Changing a minibinder against DarP

The target is the dual-action ribosomal maturation protein DarP, from Gammaproteobacteria.

Target sequence: MSQNDNFHQDDNEFDEDRVSKSQRKREMDHLQTLGARLPELNKEQLAKVPLGDMLRQAVEEAQRLKPRSEATRRQMQYIGRLMQAEDADAIQTAIERFEAGKQAHLQIFHKLELWRDRLILGDNSDLQAYLNDDPEADIQHLRQLLRNAKKEASLNKPPVAARKLFKYLRERAEDRL

Starting binder sequence: SLEELRELAELAVSRVEEAPKRFRKLEEIEDPEELLEKIKLLTYVYWARFGDIEEKAEEIIEEEEEEE

In silico complex, binder last:
């Protein structure tokens, strides 16, 4: 049973044609924008996107062309047309998962850089602040890494201990999830 | 890929512009040897920041050479 929907009296066919044309234009613009993001993916990411064979080949060709060339512009238009035969929602979902993972990874990465820098540049109050955040961290290991980092800095040596500290902080962050 | 290397280079530029917050109070340090130690620590921290980016860039190049 269809819904008896009597808003202001109008199944206005003209209005539906206008909305349909506007919606189709937005869909084509969306497909072109979405398709333009595909050549920006690396090989591993591209393999995970659900593409038909023809679109995959077109994207790989676009990746080989000279940036900002006329050949690249034409290839991108071709990719946009091929997108019409694809599952755009599945493609967009795959790309959004990469971007969400990238953003979450970047935020975690930046937070860990800030802790590493704070611990190396700071004093016992900064170590205590970290331990308040991560009470199960190995205090003696952290102190040894910090002593080694400060010695490396004073001797102008490569930052081996700082890299080990960052890896430890990353391990701690992963375990606390 | 070349695009990944460009993204890493842009990241390195971004890291130059980000100063550690601990260095906002350098004017309070009056001991020259303490200032020298801060300079060494800052240099060391920046070295660590750029080392991770450089290592990733080298991995990308090595992966591309292995496919030949």
């Amino acid at each position: 049973m269809s819904q008896n929907d009597n808003f202001h009296q109008d199944d206005n066919e003209f209005d539906e044609d206008r909305v349909s044309k506007s919606q189709r234009k937005r869909e084509m613009d969306h497909l072109q924008t979405l398709g333009a993001r595909l050549p920006e993916l690396n090989k591993e990411q591209l393999a995970k996107v659900p593409l038909g064979d023809m679109l995959r080949q077109a994207v790989e060709e676009a990746q080989r062309l000279k940036p900002r060339s006329e050949a690249t512009r034409r290839q991108m238009q071709y990719i946009g047309r091929l997108m019409q035969a694809e599952d755009a929602d599945a493609i967009q979902t795959a790309i959004e998962r990469f971007e969400a993972g990238k953003q979450a990874h970047l935020q975690i990465f930046h937070k860990l850089e800030l802790w590493r820098d704070r611990l190396i540049l700071g004093d016992n109050s900064d170590l205590q602040a970290y331990l308040n955040d991560d009470p199960e961290a190995d205090i003696q290991h952290l102190r040894q890494l910090l002593r080694n980092a400060k010695k490396e800095a004073s001797l102008n040596k490569p930052p081996v201990a700082a890299r080990k500290l960052f890896k430890y902080l990353r391990e701690r962050a992963e375990d606390r999830l | 890929s070349l695009e990944e290397l460009r993204e890493l280079a842009e990241l390195a530029v971004s890291r130059v512009e980000e100063a550690p917050k601990r260095f906002r109070k350098l004017e309070e340090i009056e001991d020259p040897e303490e200032l020298l130690e801060k300079i060494k620590l800052l240099t060391y921290v920046y070295w660590a920041r750029f080392g991770d980016i450089e290592e990733k860039a080298e991995e990308i190049i090595e992966e591309e050479e292995e496919e030949e």

All structures here are computed, and each effect on binding is a judgement drawn from a modelled interface rather than a measurement.

1. What does F23→D + Y44→H + V45→Q do to the starting binder? Result: It is predicted to weaken binding. F23 on helix 1 and V45 on helix 2 both lie against target L121, while Y44 nestles among target I120, A149, E152, A153, P159 and A162. The variant cannot be placed reliably, but more polar side chains plausibly suit this largely nonpolar surface less well. The starting design remains the incumbent.

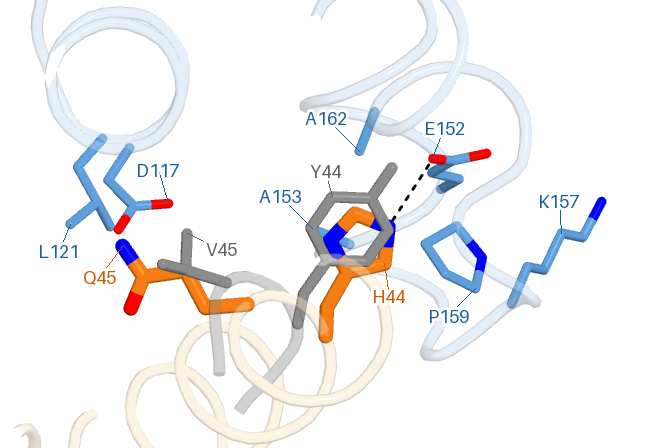
Y44→H and V45→Q near target L121, E152, A153 and P159, with old side chains in gray, new ones in orange and target residues in blue. Here and below, any dashes link polar atoms that lie close in one sampled model; only those that persist from model to model count as bonds in the text.

2. How does A48→R + E55→N + E67→Q fare? Result: Weaker binding is predicted. In the incumbent's helix 2, A48 sits against target P159, E55 forms a salt bridge with target R163, and E67 touches target K43. The new pose is uncertain. Adding a positive charge and removing negative ones near basic target residues may be the cost.

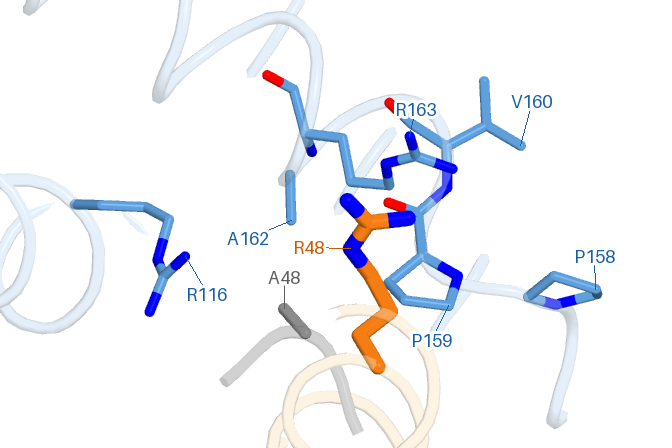
A48→R laid onto the earlier pose, near target R116, P159 and R163.

3. What about W47→F + A48→R? Result: The pair is predicted to weaken binding, and no dependable pose emerges. W47 covers the target loop K157, P158 and P159. Phenylalanine offers that loop a smaller ring, and arginine may crowd its neighbouring site, but the effects cannot be separated.

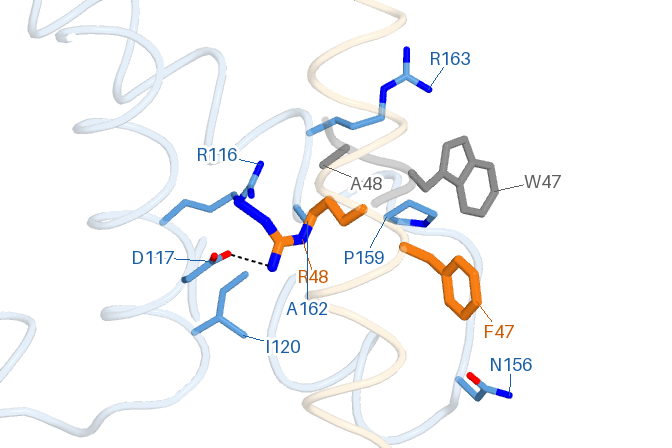
W47→F and A48→R near target R116, N156 and P159.

4. What follows from K38→R + A48→F? Result: Binding is expected to weaken. K38 on helix 2 has no lasting target contact, so suspicion falls on the large ring replacing A48 beside target P159. With the variant's placement unresolved, crowding is only an inference.

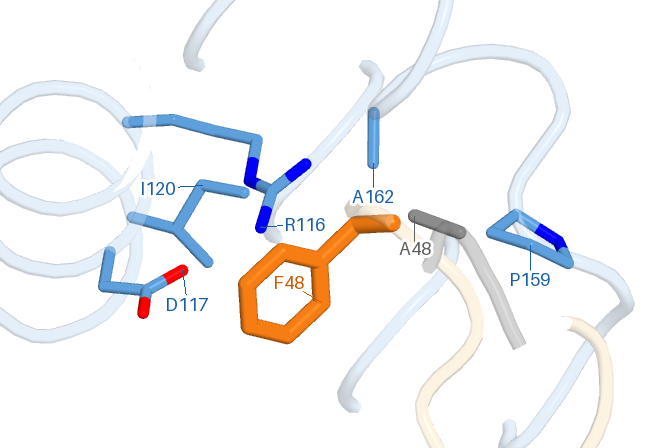
A48→F near target I120, P159 and A162.

5. How does E18→G + K40→Y + L41→V compare? Result: It is predicted to weaken binding. In the incumbent, E18 grazes target H110, K40 hydrogen-bonds to the backbone of target S154, and L41 rests on target L121. The variant has no trustworthy pose. Glycine may loosen helix 1, tyrosine may miss the hydrogen bond, and valine has less reach than leucine.

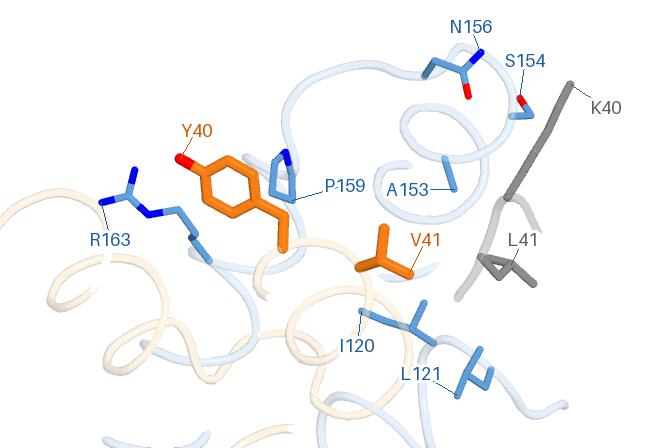
K40→Y and L41→V laid onto the earlier pose, near target L121, A153 and S154.

6. What comes of W47→R + E54→I? Result: Predicted binding is about the same, so the incumbent stays. R47 keeps the contact with target P159 and hydrogen-bonds to the backbone of target K157, perhaps making up for the lost ring. Position 54 stays clear of the target, while binder I53 gains contact with target F109.

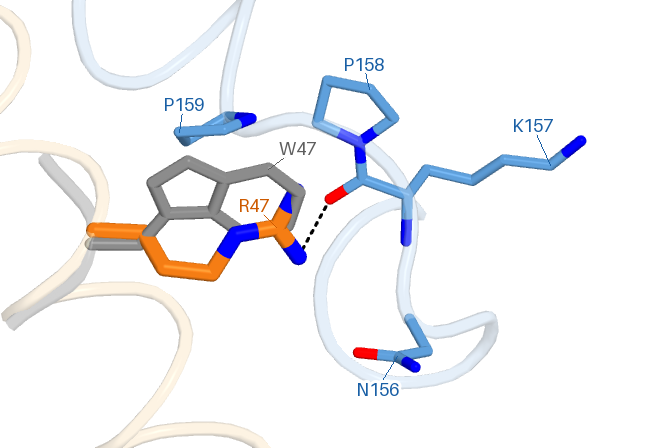
W47→R beside target K157, P158 and P159.

7. What is the effect of K40→V + E55→Q? Result: The prediction is weaker binding, with the pose left in doubt. Valine's side chain cannot replace the hydrogen bond from K40 to target S154, and neutral glutamine cannot form a salt bridge with target R163. Either loss could matter.

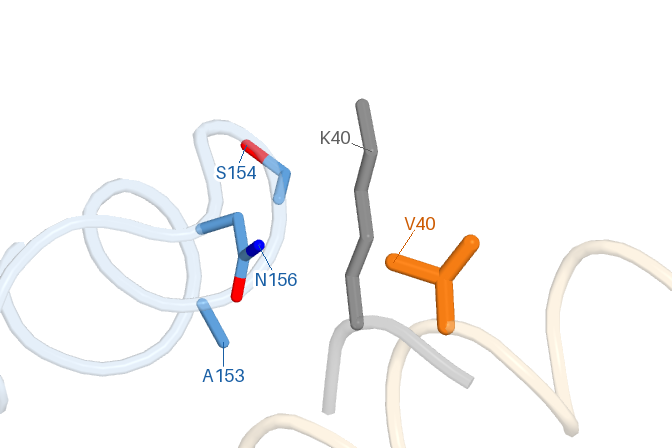
K40→V near target A153, S154 and N156.

8. And R6→I + E7→D, early in helix 1? Result: Binding is predicted to stay much as it is, and neither change is kept. R6 only brushes target P67, and I6 makes no lasting contact. D7 turns a glancing contact with target K102 into a salt bridge, without evident net benefit.

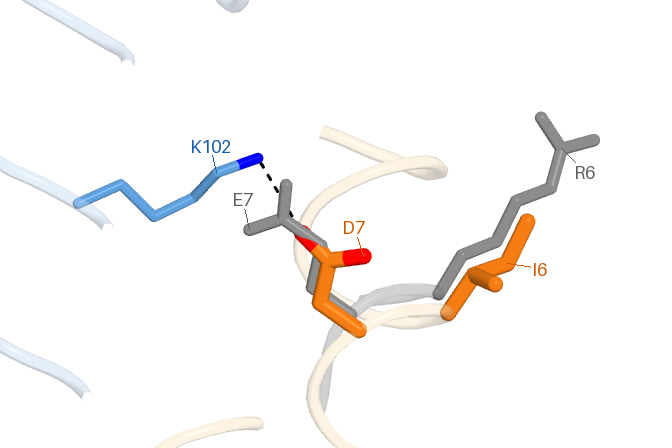
R6→I and E7→D near target K102, with the old binder laid onto the new pose.

9. Where does L11→A + E55→D lead? Result: It is predicted to strengthen binding and becomes the incumbent. Position 11 has no steady target contact before or after. The shorter D55 keeps the salt bridge with target R163, which binder D52 now also reaches. Binder E7 and R15 settle against target L106 and E113, respectively. A closer fit is plausible, though neither change is tested alone.

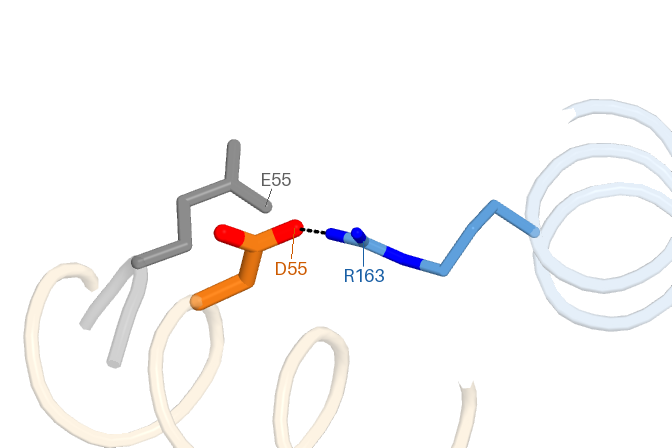
E55→D beside target R163.

10. What happens with L41→Y + Y44→I? Result: Binding is predicted to weaken greatly, and the variant finds no reliable pose. L41 lies against target L121 and A153, where tyrosine may be too bulky. Y44 hydrogen-bonds to target E152 and the backbone of target A162. Isoleucine lacks both the ring and the hydroxyl that appear to suit this site.

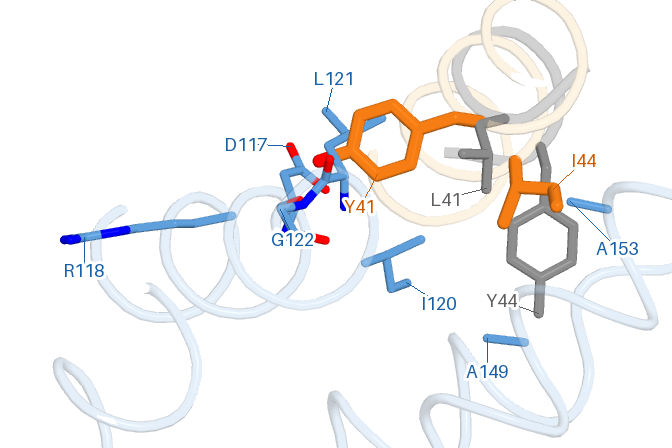
L41→Y and Y44→I laid onto the earlier pose, near target I120, L121, A149 and A153.

11. How does A48→L + D52→N turn out? Result: Weaker binding is expected. D52 on helix 2 forms salt bridges with target R116 and R163 and touches target F166. Asparagine keeps its shape but removes the charge, while leucine adds bulk beside target P159. Both explanations are tentative because the pose is uncertain.

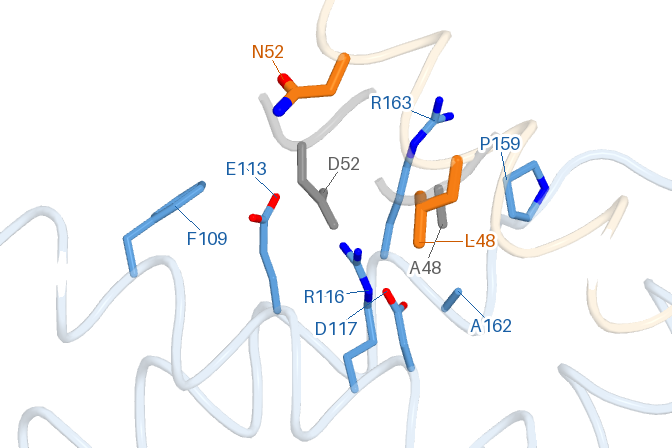
A48→L and D52→N near target R116, P159 and R163.

12. What does E7→A + V45→L bring? Result: The pair is predicted to strengthen binding and is carried forward. L45 meets the same target residues as valine, D117, I120 and L121, and its longer nonpolar side chain may fill the space better. A7 gives up a hydrogen bond to target Q103 and only skims target L106, while binder E3 gains a salt bridge with target R37. Alanine and leucine also favor helices, so the credit is uncertain.

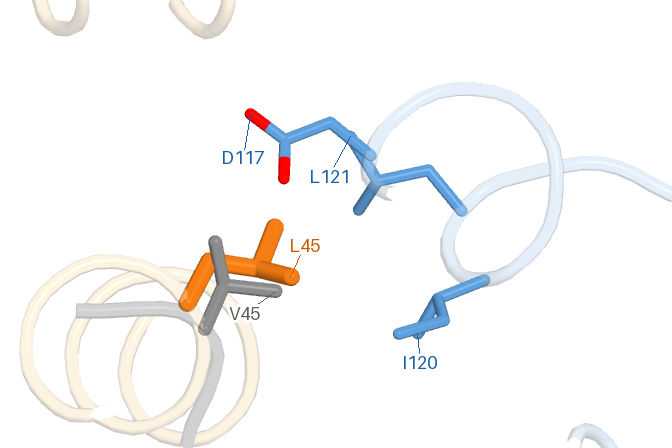
V45→L beside target D117, I120 and L121.

13. What about R22→K + A48→G + E59→R? Result: A large weakening of binding is predicted, with no settled pose. R22 has no steady target contact in the incumbent. Glycine removes the methyl group that meets target P159 and may destabilize helix 2. E59→R puts a positive charge where a salt bridge with target R170 stood, probably causing repulsion.

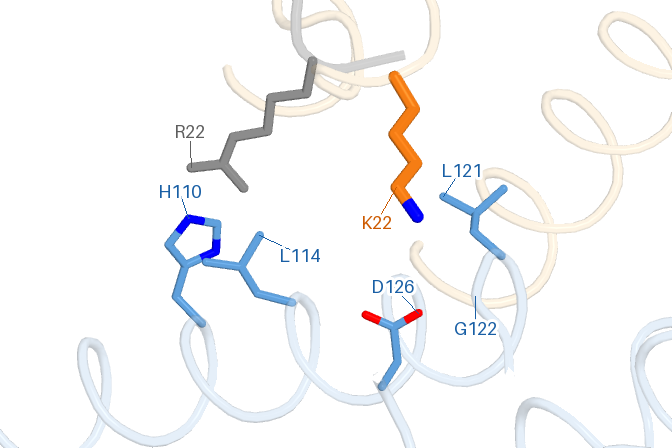
R22→K near target H110, L114, L121 and D126.

14. How does E18→Y + F23→Y + K40→Q perform? Result: It is predicted to weaken binding sharply. Y18 trades a hydrogen bond to target H110 for one to target D126 and a contact with target R118. Y23 still meets target L121, but Q40 loses the hydrogen bond to target S154. Binder E3 and E4 also lose their contacts with target R37 and K102, respectively. These losses apparently outweigh the gains, which include a salt bridge from binder R49 to target E113.

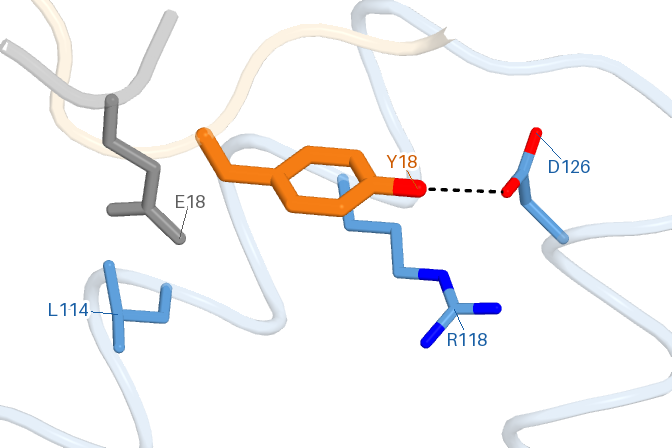
E18→Y near target L114, R118 and D126, with the old binder laid onto the new pose.

15. What results from D55→P + K56→D? Result: Binding is predicted to weaken, and the pose shifts. P55 loses the salt bridge with target R163 and may distort helix 2. D56 removes a positive charge near target R170 but also loses lysine's contact with target F109. Binder E3 and E4 come away from the target too.

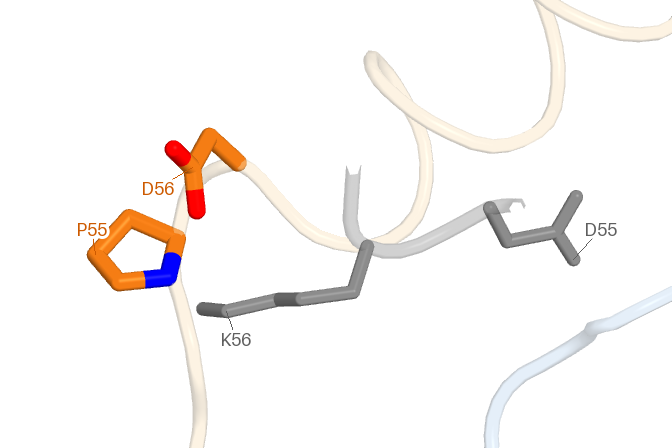
D55→P and K56→D, with the old binder laid onto the new pose and no target residue close enough to draw.

16. What is the outcome of P20→A + K56→L + E67→A? Result: The set is predicted to strengthen binding greatly and becomes the incumbent. L56 keeps a nonpolar contact with target F109 without lysine's charge near target R170. A20, like the proline it replaces, has no steady target contact but may regularize helix 1. A67 gives up a hydrogen bond to target N42. Binder R22 gains a salt bridge with target D117, while binder F23 and I53 lose their contacts with target L121 and F109. No single change can be credited.

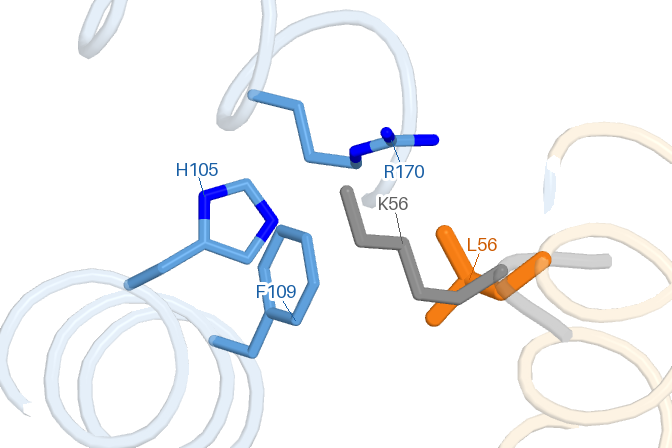
K56→L near target H105, F109 and R170.

17. What does R49→K + E54→V + E66→A do? Result: Stronger binding is predicted, and all three changes are kept. On helix 2, K49 retains the salt bridge with target D117 and still touches target E113, though without a salt bridge there. It no longer sits close to target R116, which may ease repulsion. Positions 54 and 66 stay off the target, and binder I53 regains target F109. The contacts only partly explain the gain.

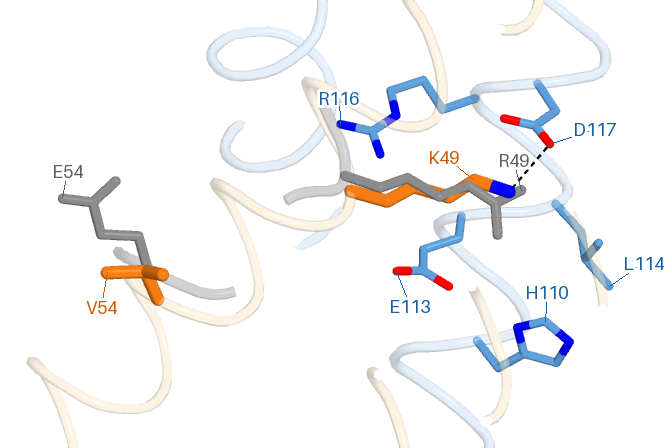
R49→K and E54→V near target E113, R116 and D117.

The best design overall comes from round 17 and combines the changes of rounds 9, 12, 16 and 17. It has a confidently modelled interface and is predicted to bind far more strongly than the starting binder.

Final binder sequence: SLEELRALAEAAVSRVEEAAKRFRKLEEIEDPEELLEKIKLLTYLYWAKFGDIVDLAEEIIEEEEAAE

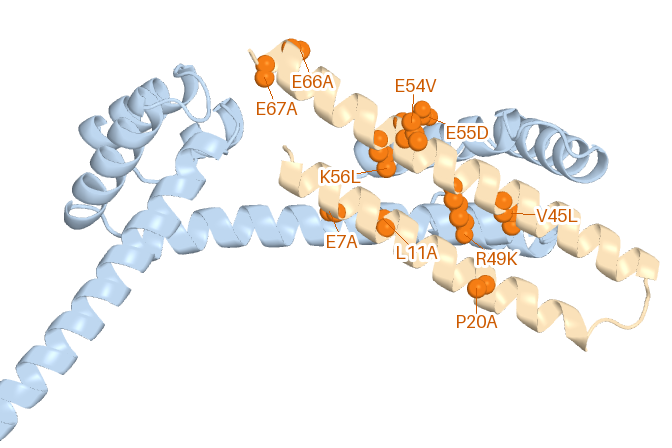
The final complex, with the target in pale blue, the binder in pale orange and side chains that differ from the start as orange spheres.

What does DarP want from a binder? The predictions favor an interface carried mainly by helix 2, although changes came in groups and single-position preferences remain inferences. Its nonpolar contacts are L41 and L45 against target L121, A48 against target P159, and I53 and L56 against target F109. Y44 supplies both a ring and hydrogen bonds around target E152 and A162, and K40 reaches the backbone of target S154. Position 47 covers the nearby target loop with tryptophan, and arginine appears tolerable.

The predictions also favor matched charges. Acidic D52, D55 and E59 face target R116, R163, K167 and R170, while basic R15, R22 and K49 face target E113 and D117. They argue against replacing K40, L41 or Y44 with the residues tried, against bulk or glycine at 48, against a polar residue at 45, against proline at 55, and against neutralizing or reversing the acidic stretch of helix 2.